Mutating a helical minibinder against a YbjN domain-containing protein

The surface covered by this binder was a stretch of beta strands and adjoining loops on a YbjN domain-containing protein from Geobacteraceae. It offered methionines, branched hydrophobic residues and a tyrosine, along with charged side chains and exposed backbone. The binder had 68 residues and three helices. All structures and binding effects here were computed from models, and none was measured.

Target sequence: MAQNALAFEEYLKSQEISLEKNTHEDNTMYVIRDNLEEVGPVSLMALFNDSDRYVTLICYKYFAFPAEKKPAVLEMINTLNAEYTMVKYVETGNALSIQIVVPFHDNFSSEVIVDMVALIFRAMKEEHPRLLKVVQ

Starting binder: MRTEEEERKIEAIKAIFESYQDQVLALRFRNGNTPETRERINELFDESIRAIRKVGGKLLAAAFWDLI

Folding the sequences together gives this model.
Amino acid sequence: MAQNALAFEEYLKSQEISLEKNTHEDNTMYVIRDNLEEVGPVSLMALFNDSDRYVTLICYKYFAFPAEKKPAVLEMINTLNAEYTMVKYVETGNALSIQIVVPFHDNFSSEVIVDMVALIFRAMKEEHPRLLKVVQ
Amino acid sequence: MRTEEEERKIEAIKAIFESYQDQVLALRFRNGNTPETRERINELFDESIRAIRKVGGKLLAAAFWDLI
């Protein structure tokens, strides 16, 4: 298990948080679940790889849209991506994922990961009405 | 490097997770965020995790990397 994943687990334990983890070939994944107002229950995946150089935070395909609305949705996510410094909306098929990739060198910080998780959840909640208007 | 057996299991896990995601999206679209829908989504998550564990739960991280 990577050193950053161990540091993250220790930090969460100090905050009395326990997450289910999955480790395969030096890659560790945590699932962070929350219930977001208007959106509902969501699952964020925190992926730690063996390089220990970055963490990928992603809510995979959390928002679906009809195929005929794809051009309007692509235009909206371009706008959203321009408005957010850290957050990336990505289209896959007829659904959107939202993600942040957090780079580290020798300065891993679990608090930064927690802050970025909060940022993704806030963006998902706050932008949901705008996304709904596009697909209605 | 993956064996054929690992690839087979990874593809099965991807399918389980995609089915879970499709069902969640359908529930949100149809019902919105009601207490009943939240409870059903949480049940679907638990059911999907159990199914993944039966296939090969250690491969979930690898399968998810393939999805993204």

Each candidate was made from the best design so far and compared with it. Mutated positions always belong to the binder.

The first candidate combined E to V at position 18, Q to M at 21, N to E at 42 and R to Q at 53. The prediction was strongly affinity-reducing. Originally, E18 and Q21 had made polar contacts with the target's Y60 and K61, N42 had hydrogen-bonded to its R33, and R53 had formed a salt bridge with its E20. The mutant could not be placed reliably, so which change mattered was unclear.

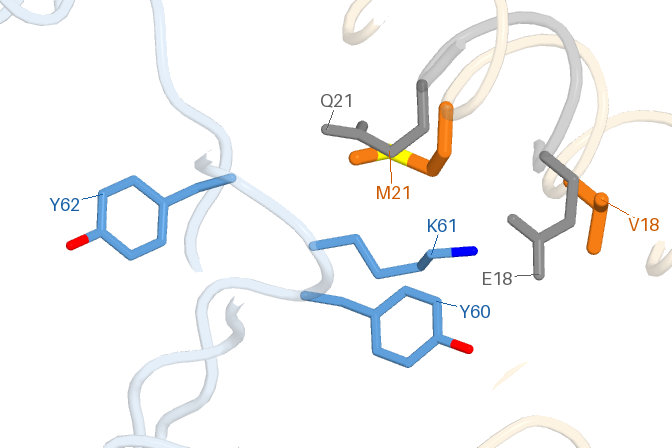
Q to M at 21 and E to V at 18, with old side chains gray, new ones orange, and target Y60, K61 and Y62 blue. Each close-up shows one of several predicted models, with close polar atoms joined by dashes; some don't hold up in repeat predictions, and the text doesn't count them.

With E to A at position 18, L to T at 25, L to I at 67 and I to L at 68, binding was expected to weaken sharply. L25 had rested against target Y62, F63 and A64, while both L67 and I68 touched target Y60. No dependable complex emerged. A small, polar threonine may have covered leucine's patch poorly.

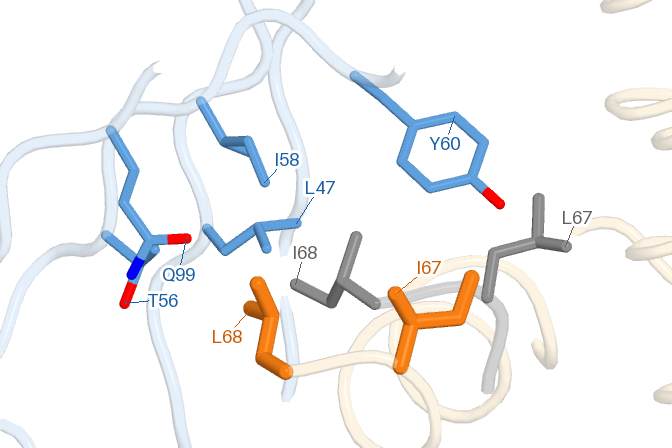
I to L at 68 and L to I at 67, near target L47, I58 and Y60.

A to D at position 61 with F to R at 64 probably impaired binding severely, going by the models. A61 had touched target N22, and F64 had lain across target M29, M45, L47, I58 and Y60. The new arrangement was uncertain, but burying a charge among those largely nonpolar side chains would plausibly be costly.

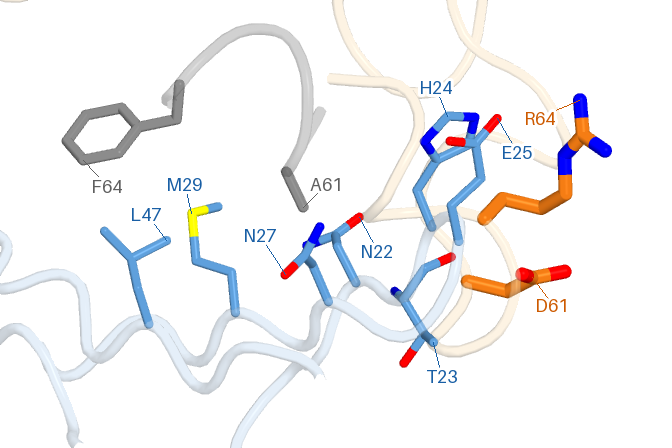
F to R at 64 and A to D at 61, overlaid on the earlier pose beside target N22, M29 and L47.

Next came I to Y at position 41, I to L at 49, F to Y at 64 and L to A at 67, together predicted to reduce affinity greatly. I41 had touched target P41, I49 had no steady partner, and F64 and L67 shared target Y60. Adding a hydroxyl to the hydrophobic patch while trimming a neighbor could have hurt, though there was no trustworthy structure to check.

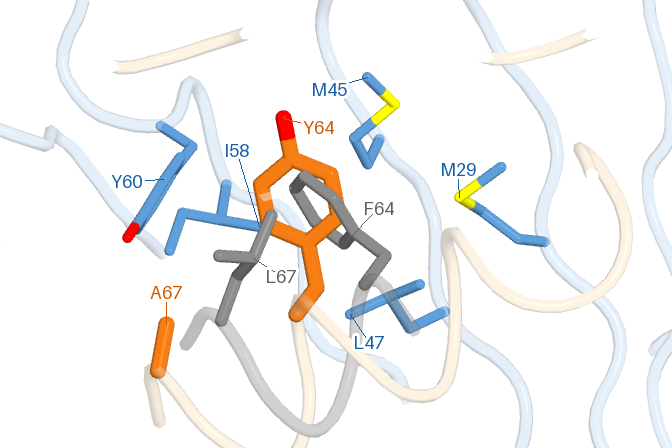
F to Y at 64 and L to A at 67, with target M29, M45 and Y60.

When E to L at position 6 and F to L at 45 were introduced, modelled binding became much weaker. E6 had sat near the like-charged target E25, and F45 had leaned on target V31 and R33. Removing a repulsion should ordinarily help, and with the mutant's placement unresolved, the contacts did not explain the result.

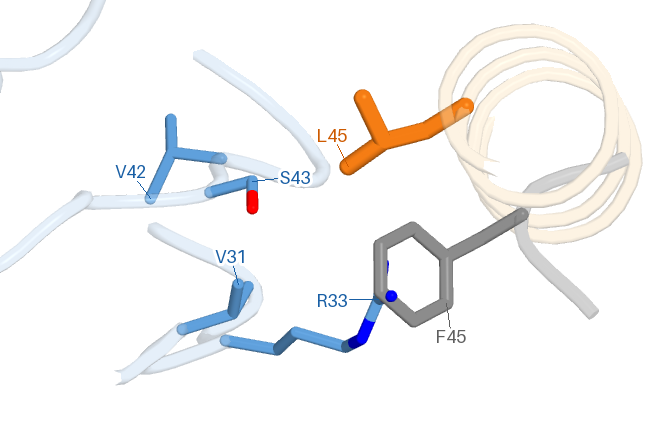
F to L at 45, beside target V31 and R33.

R to F at position 28, F to Y at 45, K to R at 58 and L to M at 60 were together predicted to impair binding badly. No convincing binding mode was found. R28 had hydrogen-bonded to the backbone of target V39, P41 and Y62, which a phenylalanine side chain cannot do. That was a likely contributor, although the other mutations could not be excluded.

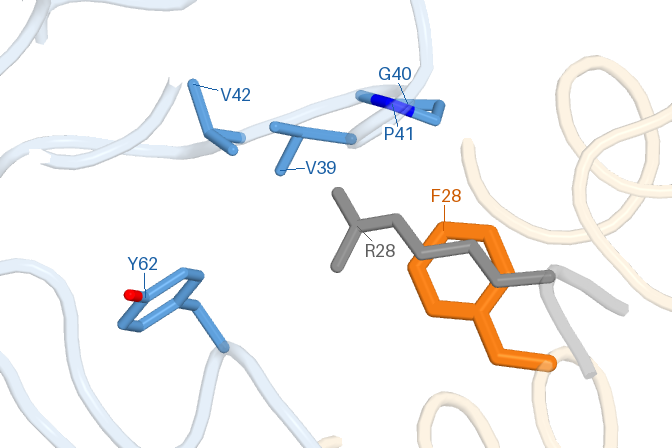
R to F at 28, with target V39, P41 and Y62.

For R to Y at position 38 with L to P at 60, the computed verdict was strongly affinity-reducing. R38 had lain against target N35 and P41, and L60 against target N22 and M29. The models settled on no clear complex. Proline lacks the backbone NH used in helical hydrogen bonds, so it may have distorted the binder's third helix.

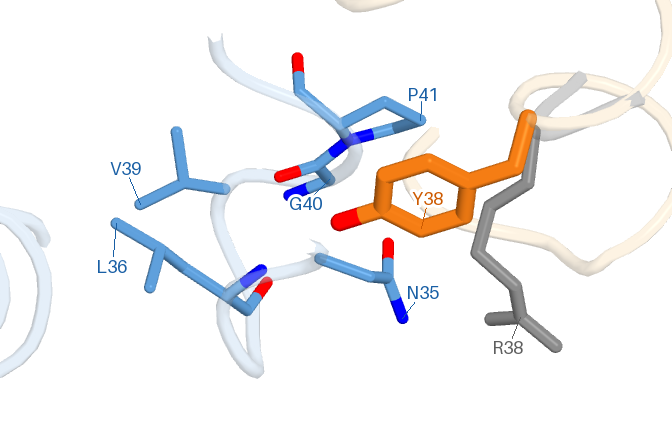
R to Y at 38, superimposed on the earlier pose near target N35, G40 and P41.

With R to E at position 8, L to A at 25, R to W at 38 and F to L at 64, binding was predicted to weaken. Position 8 had no steady contact before or after. A25 kept only target A64, W38 met target G40 and P41 instead of N35 and P41, and L64 retained target M29 and M45 but lost L47, I58 and Y60. The smaller side chains at 25 and 64 apparently gave up more than was recovered elsewhere, such as between binder F29 and target P66.

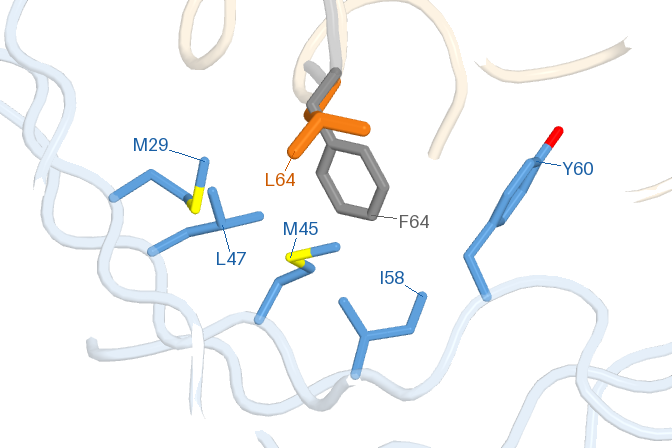
F to L at 64, among target M29, M45, L47, I58 and Y60.

E to S at position 18, R to Y at 28, R to E at 38 and L to F at 59 probably impaired binding heavily, according to the prediction. The old residues had engaged the target at Y60 and K61, around P41, and at H24. Their replacements could not be located with confidence, but losing the backbone bonds made by R28 was again a reasonable suspect.

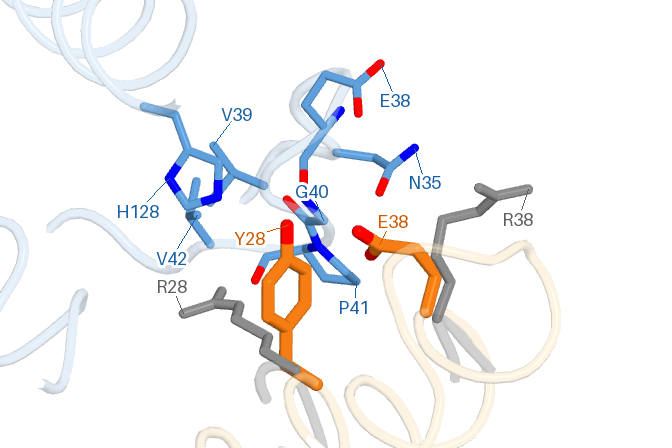
R to Y at 28 and R to E at 38, laid onto the earlier pose near target N35, V39 and P41.

Another candidate carried Q to F at position 21, G to E at 57, L to W at 60 and F to I at 64. It was computed to be affinity-reducing. F21 traded hydrogen bonds to the target backbone for contact with target M45 and Y60, while binder F17 lost those same partners, suggesting competition between the rings. I64 no longer reached target I58 or Y60. W60 kept leucine's partners, and position 57 still only grazed target N22. A new salt bridge from binder D22 to target K61 did not rescue the combination.

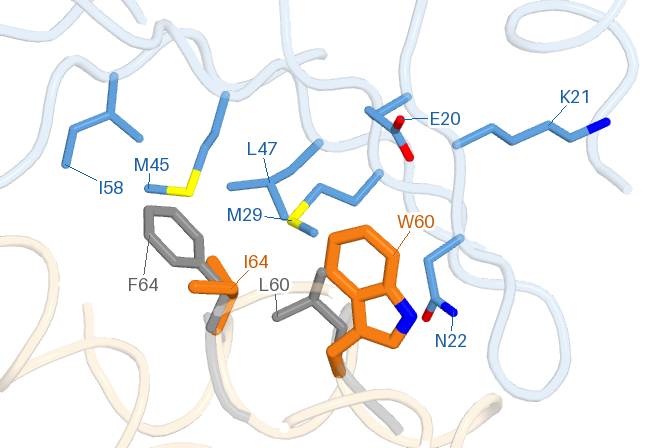
F to I at 64 and L to W at 60, with target N22, M29, M45 and L47.

Once F to A at position 17 and A to R at 62 were introduced, expected binding fell steeply. F17 had covered target M45 and Y60, and A62 had touched target H24. Removing the ring may have left a gap, or arginine may have crowded the histidine. The modelled complex was too uncertain to tell.

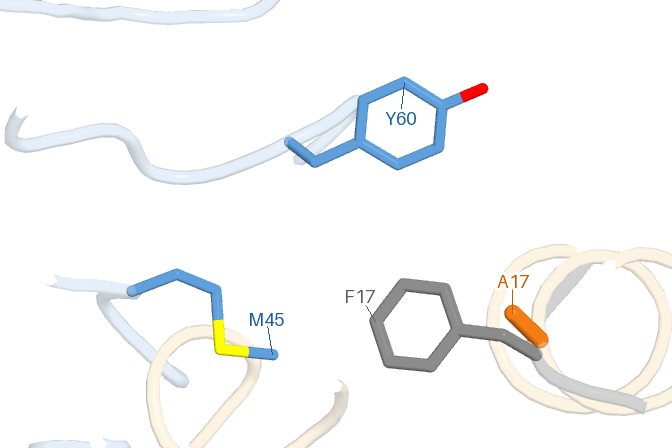
F to A at 17, overlaid on the earlier pose beside target M45 and Y60.

Q to I at position 21 with L to I at 25 probably did great harm to binding, as modelled, and left no reliable placement. An isoleucine side chain could not reproduce Q21's hydrogen bonds to the backbone of target Y60 and K61. It also branches closer to the backbone than leucine, which might have suited the first helix or its fit against target Y62, F63 and A64 less well.

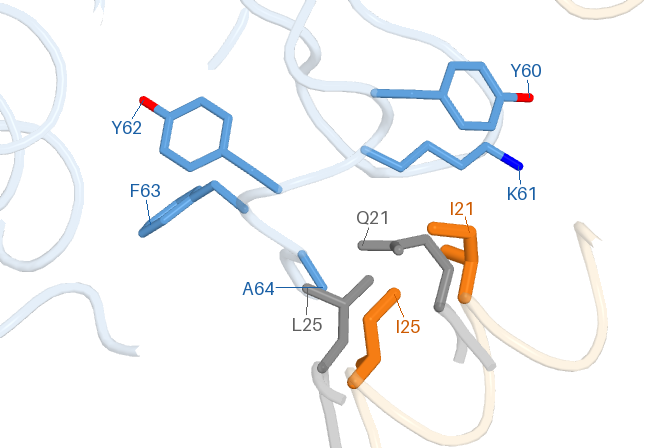
L to I at 25 and Q to I at 21, along target Y60 through A64.

The prediction for E to A at position 18 with F to P at 64 was a large loss of affinity. E18 had bonded to target Y60 and K61, and F64 had filled the hydrophobic patch. No credible structure resulted, but proline both removed that ring and risked breaking the third helix.

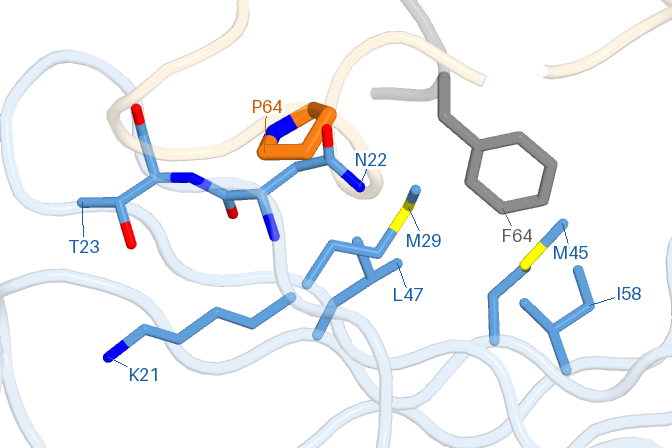
F to P at 64, placed on the earlier pose near target M29, M45, L47 and I58.

With R to L at position 28, A to I at 61, L to F at 67 and I to V at 68, binding was expected to weaken drastically. A61 had touched target N22, and L67 and I68 target Y60. The new contacts were undetermined, though leucine at 28 could not have supplied arginine's hydrogen bonds to the target backbone.

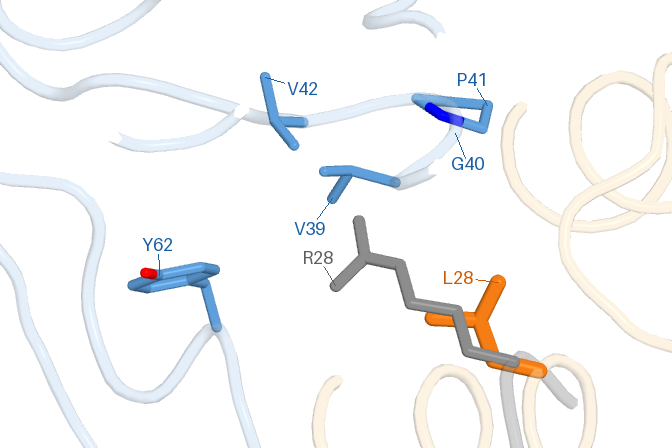
R to L at 28, superimposed on the earlier pose with target V39, P41 and Y62.

K to G at position 58 with L to F at 60 probably improved binding greatly, going by the models. This became the best design so far, and both mutations were carried forward. Position 58 still only brushed target T23 and H24, and F60 met target N22 and M29 as leucine had. Binder R28 gained packing against target V39 and binder N42 against target P41, while binder W65 lost target N27. The ring may have filled its site more snugly, but these modest shifts did not clearly explain so large a gain, and neither mutation was tested alone.

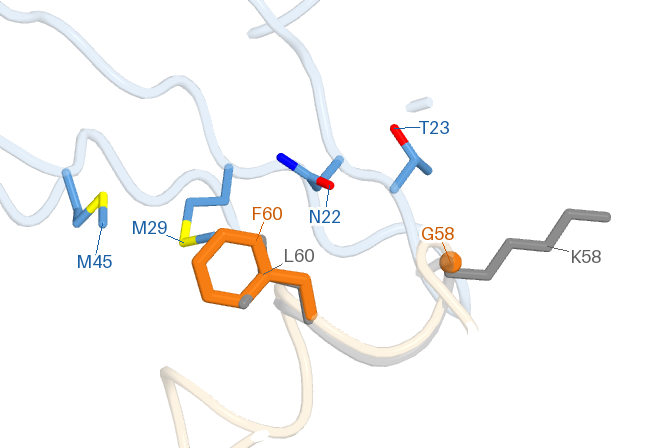
L to F at 60 and K to G at 58, with target N22, T23, M29 and M45.

On that background, L to E at position 25 with R to S at 28 was predicted to be strongly affinity-reducing. L25 had lain along target K61 through A64, and R28 had reached the backbone of target V39, P41 and Y62. The mutant found no well-defined position. Presumably glutamate suited the packing site poorly, serine was too short, or both.

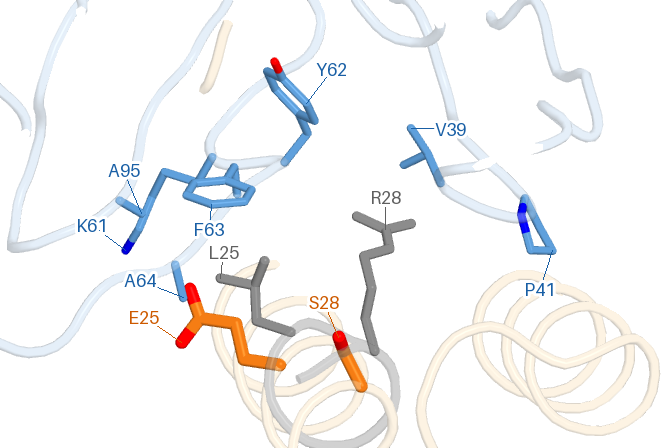
R to S at 28 and L to E at 25, overlaid on the earlier pose near target V39, P41, Y62 and F63.

When E to N at position 18, Y to W at 20, F to V at 45 and A to V at 61 were introduced, predicted binding improved, and all four were kept in the new best design so far. Where alanine had touched only target N22, V61 also reached T23, H24, N27, T28 and M29. N18 had no steady contact, W20 gave up tyrosine's hydrogen bond to target R33 and merely skimmed S43 and M45, and V45 kept target R33 but lost V31. Binder D46 gained a salt bridge to target R33, and binder I49 met target E20. These gains and valine's wider reach at 61 plausibly outweighed the losses. E18 and F45 were thus dispensable here, a reason not to blame earlier results on their loss alone.

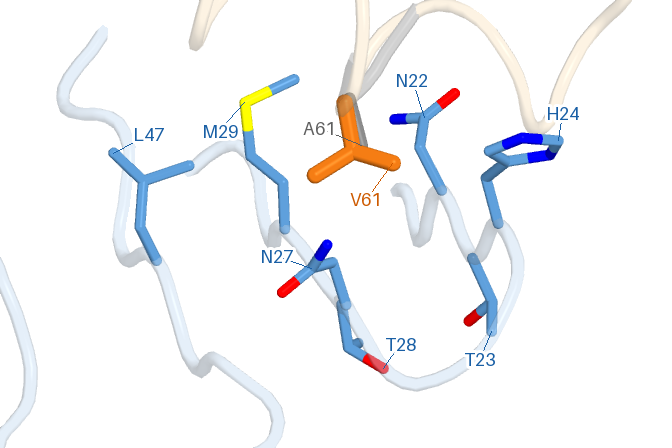
A to V at 61, among target N22, H24, N27 and M29.

F to M at position 17, L to V at 25, F to E at 64 and L to Q at 67 were together predicted to impair binding severely. F17, F64 and L67 had all gathered around target Y60, with L25 on the nearby strand. No firm arrangement emerged, but charged and polar replacements at 64 and 67 were likely a poor match for that hydrophobic surface.

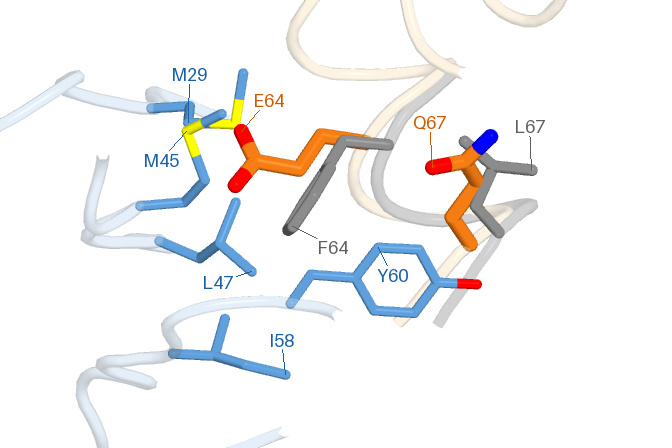
F to E at 64 and L to Q at 67, laid onto the earlier pose with target M45, I58 and Y60.

The best design overall combined E to N at position 18, Y to W at 20, F to V at 45, K to G at 58, L to F at 60 and A to V at 61. It was predicted to bind far better than the start, with a confidently modelled interface.

Final binder: MRTEEEERKIEAIKAIFNSWQDQVLALRFRNGNTPETRERINELVDESIRAIRKVGGGLFVAAFWDLI

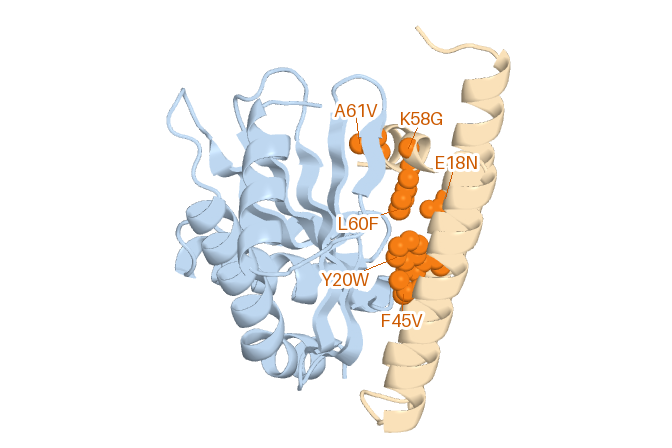
The whole final complex, with the target pale blue, the binder pale orange and side chains that differ from the start as orange spheres.

Since every candidate carried several mutations, the lessons for single positions were inferences. The predictions favored broad hydrophobic coverage of target M29, M45, L47, I58 and Y60, centered on binder F64 and supported by F17, W65, L67 and I68. Every candidate that replaced F64 fared worse, with leucine and isoleucine covering less surface, and those carrying a charge, tyrosine or proline there fared worse still. Nearby, the favored combination had glycine at 58, phenylalanine at 60 against target N22, M29 and M45, and valine at 61 across the strands bearing target N22 and M29.

Around that patch, the predictions favored glutamine at 21 and arginine at 28 for hydrogen bonds to the target backbone, with leucine at 25 between them. On the binder's second helix, R38, I41 and N42 covered target P41, while D46 and R53 paired with target R33 and E20. Positions 18, 20 and 45 had some room for change. The things to avoid were stripping the backbone-bonding side chains, shrinking or charging the central hydrophobic residues, and putting proline in the third helix.